Antibody Fv variants against a lipoyl-binding domain-containing protein

The target is a lipoyl-binding domain-containing protein: MAEEVHAEIVASVLEVLVKKGDAIAAGDTIVLLESMKMEIPVLAEVAGTIGDVSVSVGDVIQAGDLIAVIDD

The starting Fv, numbered sequentially along each chain, is: VH: EVQLVESGAEVKKPGSSVKVSCKASGDTPRFYVDSWVRQAPGQGLEWMGGIVPYLGTTNYAQKFQGRVTITADESTSTAYMELSSLRSEDTAVYYCARSDLANTSPDSLNPGLDVWGQGTTVTVSS VL: QSALTQPASVSGSLGQSVTISCTGSSSDIGDLEPLSWYQQHPGKAPNLMIYDTIRASGVSNRFSGSKSGNTASLTISGLQAEDEADYYCSSHENLTNLVFGGGTKLTVL

A model of the two together, with the target as the first chain:
């Protein structure tokens, strides 16, 4: 069952720390965002394999935008 | 829509501590900022500190550093502010307030405190 | 963070316009620092009116915010008796940290 990871606030993407095919554990960082001068790591809530990554460094994203998919 | 309900008024002696609660009800997003703002009688608004529960980040105004502790319990949707070593100058109304960042758009980040509790009166007297 | 300076009081007549200023350093009001305006009636919690230059939900279009250089302004047109209140500007250093101006009492004549 796949889990979609969505943005929860308006932010810019500082760093993408995963790529398709990566194994990921719960608590691992998927991307690093920046909003209002604070760095915001987006963490995996489940373990699995990265199925897709929908963002790139420099993107401005909003709440609800898809960031990544984690396949189990 | 979120509503914030604060705990009741308190009368405290100098040197004691007070802990004010702020319970959120309604649709609470995962990502928000809770702030604590006080107002002494006849005075302006004064920011004390704030917390981002998702990040585990808490920041305090320099004036209150060392005396204030702000915490959150997401399982009960309740934030807390504890102020220690109370003095008569701490007599004030204490507000909790929230910025709900999940409802912003890419062109319009809203860090403003758009939801406020009703205020908790804390009176410090001997 | 630098202090935000507001006049202690302003007044205006029913139906006229009034402008309340908020002046700070460039880091407080400049291009990248968001600034908000709050209205507070006696005995009540503050109410968000403007964030940056955008009206909060439900706020009358009689209220508008603007900024230029180190000064932000709240303009209230078509003054009504209910507009008599205290008004605060605030500025954010980051997601949590903010500062309030000293407040401006608006009297409607």
């Amino acid at each position: 069952m796949a889990e979609e990871v969505h943005a929860e606030i308006v932010a810019s993407v500082l760093e993408v720390l995963v790529k398709k095919g990566d194994a990921i554990a719960a608590g691992d960082t998927i991307v690093l965002l920046e909003s209002m001068k604070m760095e915001i790591p987006v963490l995996a809530e489940v373990a699995g394999t990265i199925g897709d990554v929908s963002v790139s460094v420099g993107d401005v994203i909003q709440a609800g935008d898809l960031i990544a998919v984690i396949d189990d | 829509e979120v509503q914030l309900v604060e705990s009741g008024a308190e009368v405290k002696k100098p040197g004691s501590s007070v802990k004010v609660s702020c319970k959120a009800s309604g649709d609470t997003p995962r990502f928000y900022v809770d702030s604590w703002v006080r107002q002494a009688p006849g005075q302006g608004l004064e920011w004390m500190g704030g917390i981002v529960p998702y990040l585990g980040t808490t920041n305090y105004a320099q004036k209150f550093q060392g005396r204030v502790t702000i915490t959150a319990d997401e399982s009960t949707s309740t934030a807390y502010m504890e102020l220690s070593s109370l003095r008569s100058e701490d007599t004030a109304v204490y507000y909790c307030a929230r910025s709900d960042l999940a409802n912003t758009s890419p062109d319009s980040l809203n860090p403003g405190l758009d939801v406020w509790g009703q205020g908790t009166t804390v009176t410090v007297s001997s | 963070q630098s202090a935000l300076t507001q006049p202690a009081s302003v007044s205006g007549s029913l139906g006229q316009s009034v402008t309340i200023s908020c002046t700070g350093s460039s880091s407080d009001i400049g291009d990248l620092e968001p600034l908000s305006w709050y209205q507070q009636h006696p005995g009540k919690a503050p109410n968000l009116m403007i964030y940056d230059t955008i009206r909060a939900s439900g706020v009358s279009n009689r209220f508008s915010g603007s900024k230029s250089g180190n000064t932000a302004s709240l303009t209230i047109s078509g003054l009504q008796a209910e507009d008599e209140a205290d008004y605060y500007c605030s500025s954010h250093e980051n997601l949590t940290n903010l500062v309030f101006g000293g407040g401006t009492k608006l009297t409607v004549l």

All structures and outcomes here are computed predictions, with no experimental measurement behind them.

The first trial mutates heavy-chain Leu101 to Lys in CDR-H3, and predicted affinity decreases. The leucine rests against target Ile9, whereas the lysine cannot be placed with confidence. A charged side chain is probably a poor partner for this nonpolar spot, and the starting design stays.

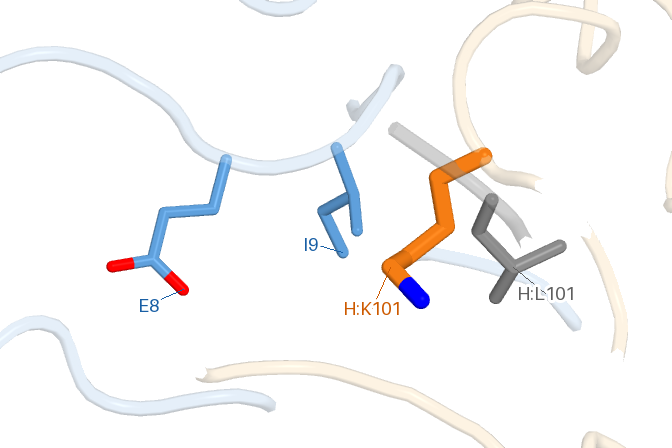
Heavy-chain Leu101 to Lys, with the old side chain in gray, the new one in orange, and target Glu8 and Ile9 in blue. In every panel, a dashed line is a polar contact in that particular model; the text follows the consensus of the predictions, so the two can differ.

Heavy-chain Phe31 to Ile, in CDR-H1, is predicted to bind far better. Phenylalanine touches target Ile9 and Ile40, while isoleucine here keeps only Ile9. Heavy-chain Tyr54 now meets target Ile40 and hydrogen-bonds to the Pro41 backbone, and the light-chain Glu93 backbone bonds to target Lys37, although heavy-chain Thr57 leaves target Met38. The smaller side chain may give Tyr54 room to settle. This becomes the best design so far.

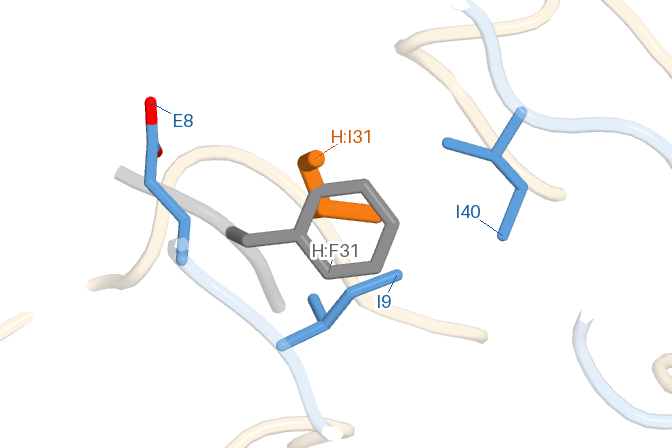
Heavy-chain Phe31 to Ile, beside target Glu8, Ile9 and Ile40.

With heavy-chain Arg30 to Ser, also in CDR-H1, the design underperforms in silico. Arginine forms salt bridges with target Glu8 and Glu45, but serine offers just a hydrogen bond to Glu8. This acidic patch appears to favor a long, positive side chain, and Arg30 stays.

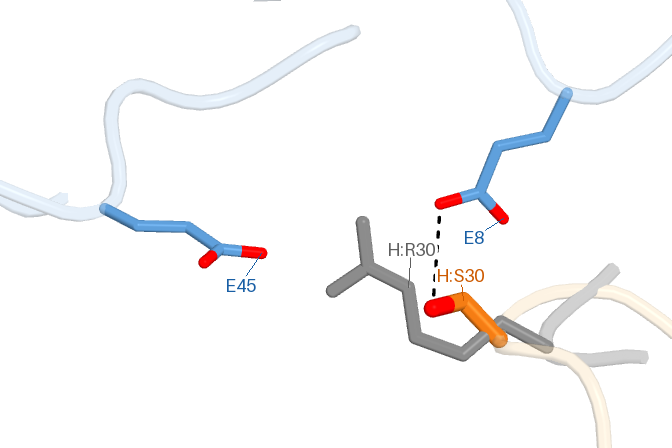
Heavy-chain Arg30 to Ser, with target Glu8 and Glu45.

Mutating light-chain Pro34 to Phe in CDR-L1 increases predicted affinity. The ring keeps proline's contact with target Met36 and also reaches Lys37, plausibly covering more nonpolar surface. Heavy-chain Thr57 regains target Met38, while light-chain Thr96 loses it and light-chain Glu93 gives up its bond to target Lys37. Phe34 is carried forward.

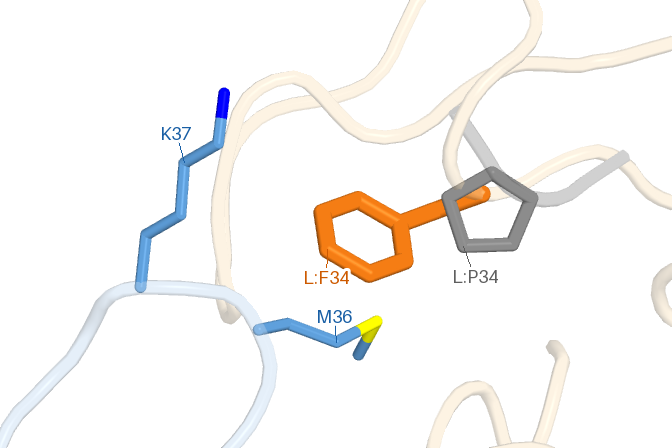
Light-chain Pro34 to Phe, near target Met36 and Lys37.

In CDR-H2, heavy-chain Leu55 to Arg is predicted to destabilize the complex greatly. Like leucine, arginine lies against target Ile40, and it adds a hydrogen bond to the Glu39 backbone, but light-chain Asn94 loses target Met38. The new bond probably cannot repay the cost of bringing a charge onto a hydrophobic surface. Leu55 is retained.

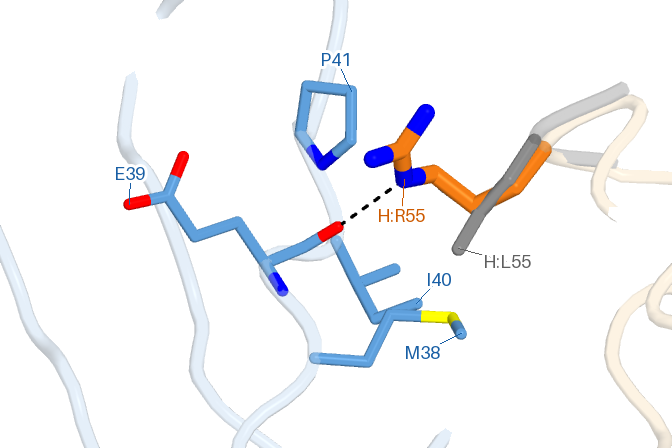
Heavy-chain Leu55 to Arg, along target Met38 through Pro41.

Light-chain Leu95 to Phe, in CDR-L3, is expected to give a much weaker binder. Leucine contacts target Met36 and Met38 and makes a backbone-to-backbone hydrogen bond with Met36. Phenylalanine extends to target Ser35 and Ile40 but loses that bond. Heavy-chain Leu109 gains target Met36, yet heavy-chain Leu101 and Thr104 lose their hold on target Ile9 and Val10. The bulkier ring may push CDR-H3 out of place, and it is not kept.

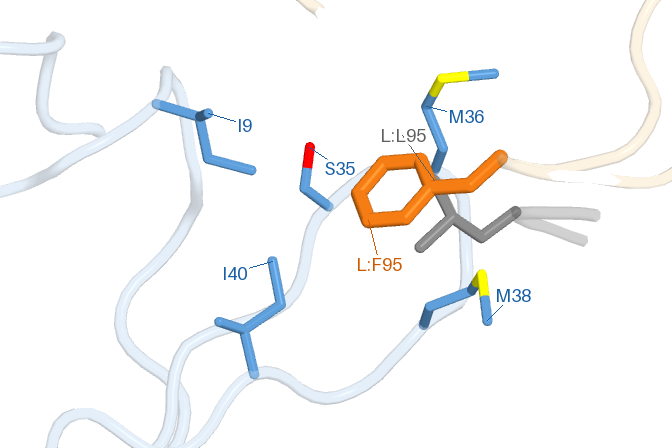
Light-chain Leu95 to Phe, among target Ile9, Ser35, Met36, Met38 and Ile40.

The next trial takes heavy-chain Ala102 to His in CDR-H3, and predicted affinity decreases sharply. Alanine only grazes target Glu8, Ile9, Val10 and Ala63, and histidine brushes just Glu8 and Ala63. Heavy-chain Arg30 adds contact with target Glu8, while heavy-chain Leu109 loses target Ala11. These small shifts do not fully explain the drop, though the site may be too tight for a ring. Ala102 stays.

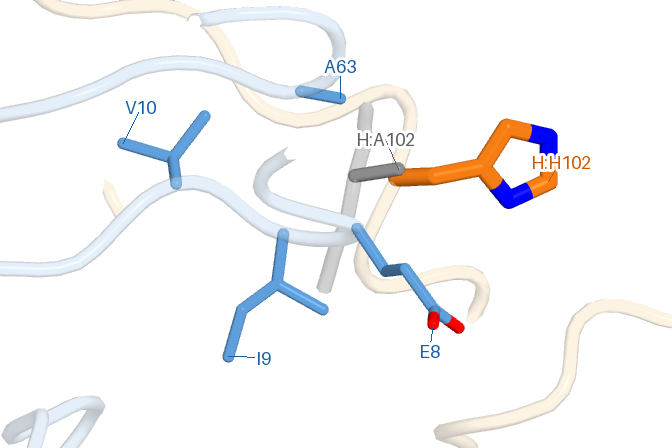
Heavy-chain Ala102 to His, with target Glu8, Ile9, Val10 and Ala63.

Heavy-chain Leu101 to Ile underperforms the best design so far by a wide margin in silico. Either side chain touches target Ile9, but the backbone hydrogen bond that Leu101 now makes with target Val10 disappears. Again heavy-chain Arg30 adds contact with target Glu8, and heavy-chain Leu109 leaves target Ala11. Branching nearer the backbone may distort the loop, and the mutation is dropped.

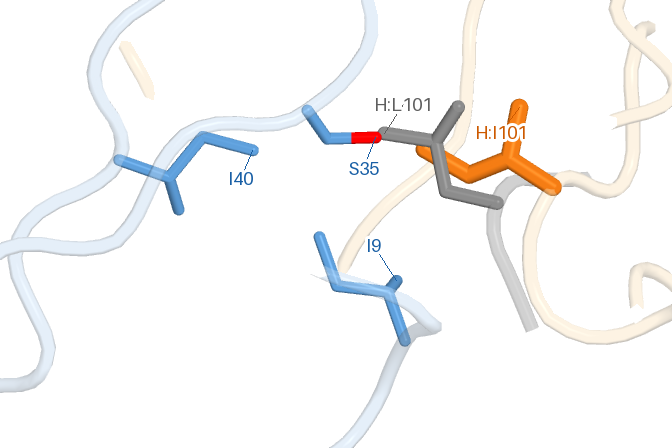
Heavy-chain Leu101 to Ile, beside target Ile9, Ser35 and Ile40.

Changing heavy-chain Ile31 to Glu is predicted to make binding far worse. Glutamate still touches target Ile9 but also sits against Glu8, where the like charges probably repel. Heavy-chain Tyr54 shifts to target Glu8, losing its Ile40 contact and Pro41 hydrogen bond, and heavy-chain Arg30 loses its salt bridge to target Glu45. A new contact between heavy-chain Pro106 and target Val60 does not compensate. Ile31 remains.

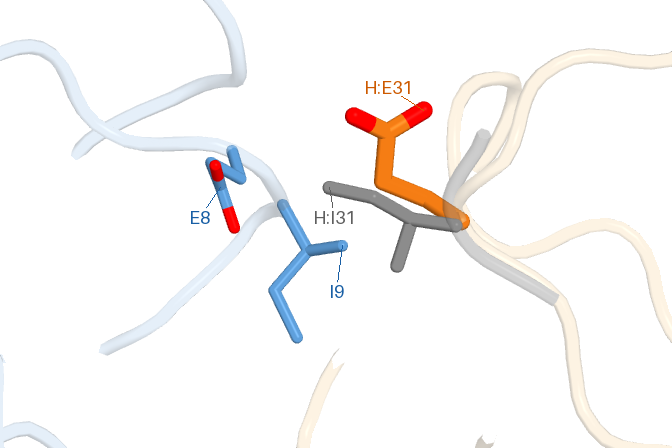
Heavy-chain Ile31 to Glu near target Glu8 and Ile9, with the old binder laid onto the new pose.

Heavy-chain Leu101 to Phe strongly destabilizes the predicted complex. The ring keeps target Ile9 and adds Met36, but the backbone bond to Val10 is lost. Heavy-chain Thr104, Leu109 and Pro111 come away from target Val10, Ala11 and Met36 respectively, although heavy-chain Arg30 and Pro106 gain contacts. With lysine and isoleucine also ranking lower, this site seems to need leucine's shape as well as its hydrophobicity. Leu101 stays.

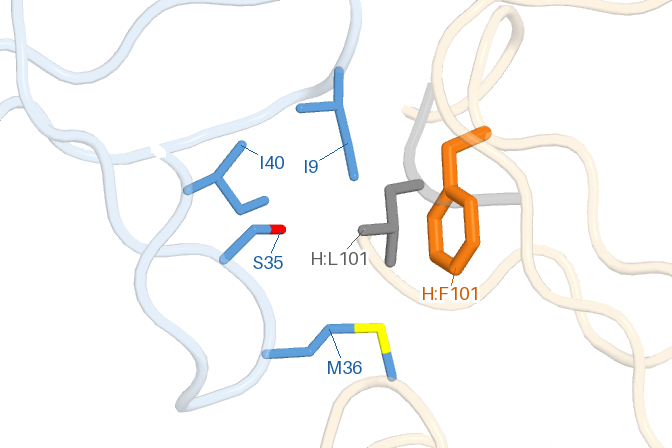
Heavy-chain Leu101 to Phe, among target Ile9, Ser35, Met36 and Ile40.

Further along CDR-H3, heavy-chain Asn110 to Gly leaves predicted affinity about the same. Asparagine leans on target Met36, which glycine hardly reaches, suggesting that this contact adds little overall. The best design so far is unchanged.

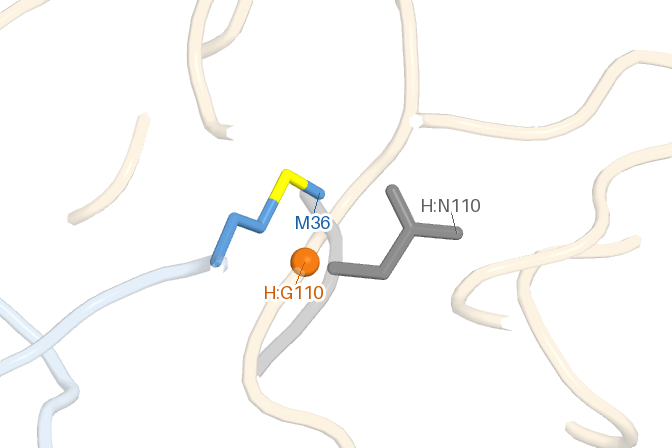
Heavy-chain Asn110 to Gly, next to target Met36.

With heavy-chain Arg30 to Tyr, the Fv is expected to be a far weaker binder. Tyrosine lies against target Glu8 but cannot replace the salt bridges to Glu8 and Glu45. Heavy-chain Ile31 and Leu109 also lose target Ile9 and Ala11 respectively, and heavy-chain Leu101 loses its bond to target Val10. As with serine, the missing charge probably matters, and the ring may add disruption. Arg30 is kept.

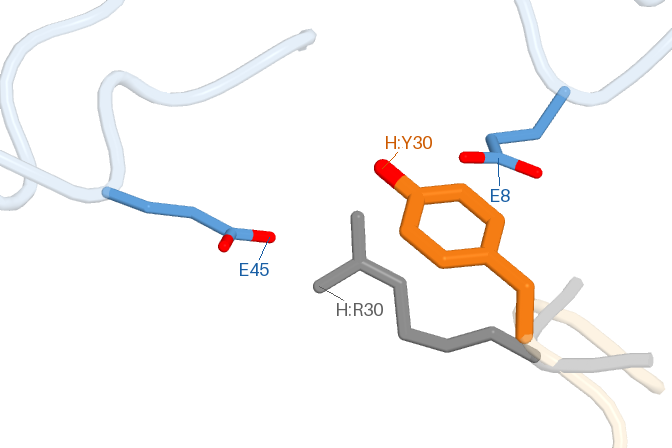
Heavy-chain Arg30 to Tyr, with target Glu8 and Glu45.

Heavy-chain Tyr54 to Lys, in CDR-H2, brings a large decrease in predicted affinity. Tyrosine covers target Ile40 and Pro41 and hydrogen-bonds to the Pro41 backbone, while lysine turns to form a salt bridge with target Glu8. Heavy-chain Arg30 loses target Glu45, and target Val10 loses its bond to heavy-chain Leu101 and its contact with heavy-chain Thr104. The new charge pair seems a poor trade for the ring's fit, and Tyr54 stays.

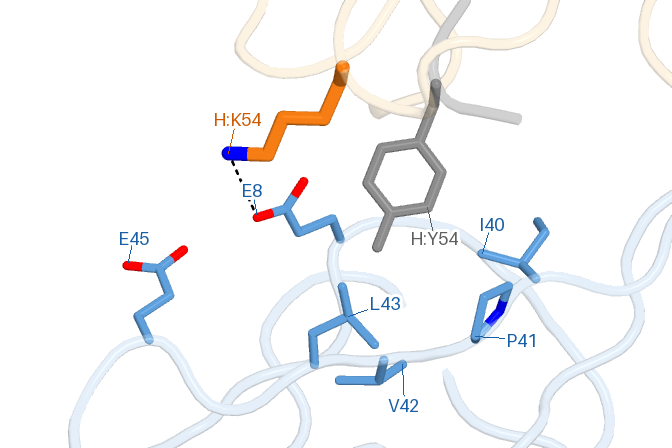
Heavy-chain Tyr54 to Lys, with target Glu8, Ile40 through Leu43, and Glu45.

Heavy-chain Asn110 to Thr outperforms the best design so far in silico. Threonine gives up asparagine's contact with target Met36 and has no consistent target partner, but neighboring heavy-chain Leu109 now reaches target Val60. Since glycine makes little difference, simply removing asparagine is an unlikely explanation. Threonine may instead help shape the loop, and it is carried forward.

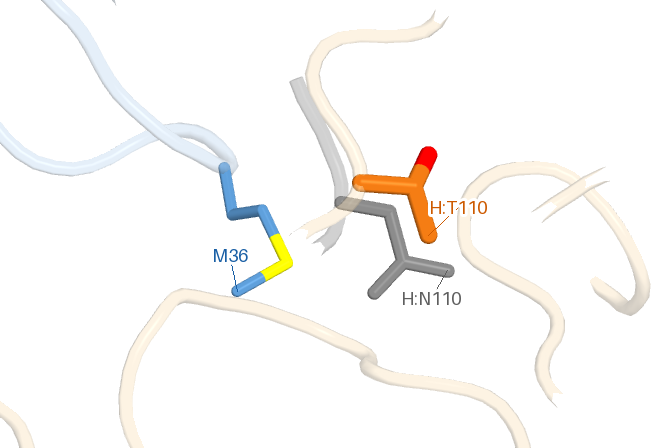
Heavy-chain Asn110 to Thr, shown with target Met36.

In CDR-L3, light-chain Asn94 to Ala is predicted to bind worse. Asparagine contacts target Met38, whereas alanine makes no lasting contact. Heavy-chain Val52 and Leu55 replace Thr57 against target Met38, and heavy-chain Leu101 gains target Met36. However, light-chain Phe34 loses Met36, and light-chain Glu33 loses its salt bridge to target Lys37. Asn94 may help seat the light chain, and it is retained.

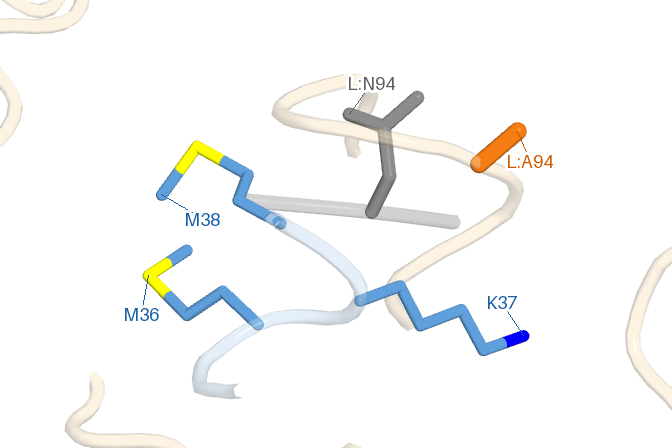
Light-chain Asn94 to Ala, near target Met36, Lys37 and Met38.

Mutating heavy-chain Leu109 to Phe in CDR-H3 decreases predicted affinity. Both side chains touch target Val10, Ala11 and Val60, so the contacts do not explain the difference. Leu109 stays.

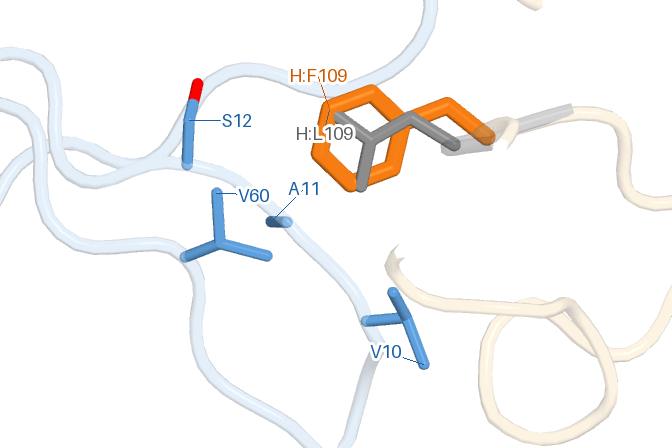
Heavy-chain Leu109 to Phe, beside target Val10, Ala11, Ser12 and Val60.

The best design overall combines heavy-chain Phe31 to Ile and Asn110 to Thr with light-chain Pro34 to Phe. It is predicted to bind far better than the start, with a confidently modelled interface. Its sequence is: VH: EVQLVESGAEVKKPGSSVKVSCKASGDTPRIYVDSWVRQAPGQGLEWMGGIVPYLGTTNYAQKFQGRVTITADESTSTAYMELSSLRSEDTAVYYCARSDLANTSPDSLTPGLDVWGQGTTVTVSS VL: QSALTQPASVSGSLGQSVTISCTGSSSDIGDLEFLSWYQQHPGKAPNLMIYDTIRASGVSNRFSGSKSGNTASLTISGLQAEDEADYYCSSHENLTNLVFGGGTKLTVL

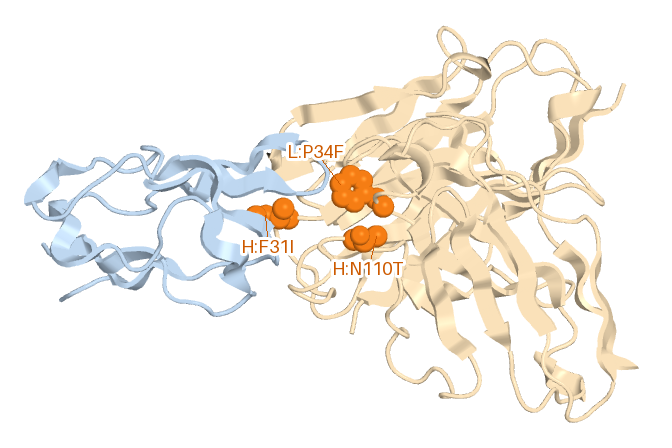
The final complex, with the target in pale blue, the binder in pale orange and the mutated side chains as orange spheres.

The predictions favor closely fitted nonpolar side chains over the target's hydrophobic surface. On the heavy chain, Ile31 and Leu101 cover target Ile9, Tyr54 and Leu55 join Ile31 at target Ile40, and Leu109 spans target Val10, Ala11 and Val60. A small alanine at heavy-chain 102 and a threonine at 110 are preferred despite little direct contact. On the light chain, aromatic Phe34, Asn94 and Leu95 gather around target Met36 and Met38.

The favored polar anchors are salt bridges from heavy-chain Arg30 to target Glu8 and Glu45 and from light-chain Glu33 to target Lys37. Alongside these are hydrogen bonds to the target backbone, from heavy-chain Leu101 to Val10, heavy-chain Tyr54 to Pro41 and light-chain Leu95 to Met36.

The predictions argue against putting charge on the hydrophobic surface, placing an acid beside target Glu8, or removing the charge at heavy-chain 30. They also disfavor phenylalanine at heavy-chain 31, 101 and 109 and at light-chain 95. Reaching more target residues is not enough in these models, especially when it costs an existing backbone hydrogen bond.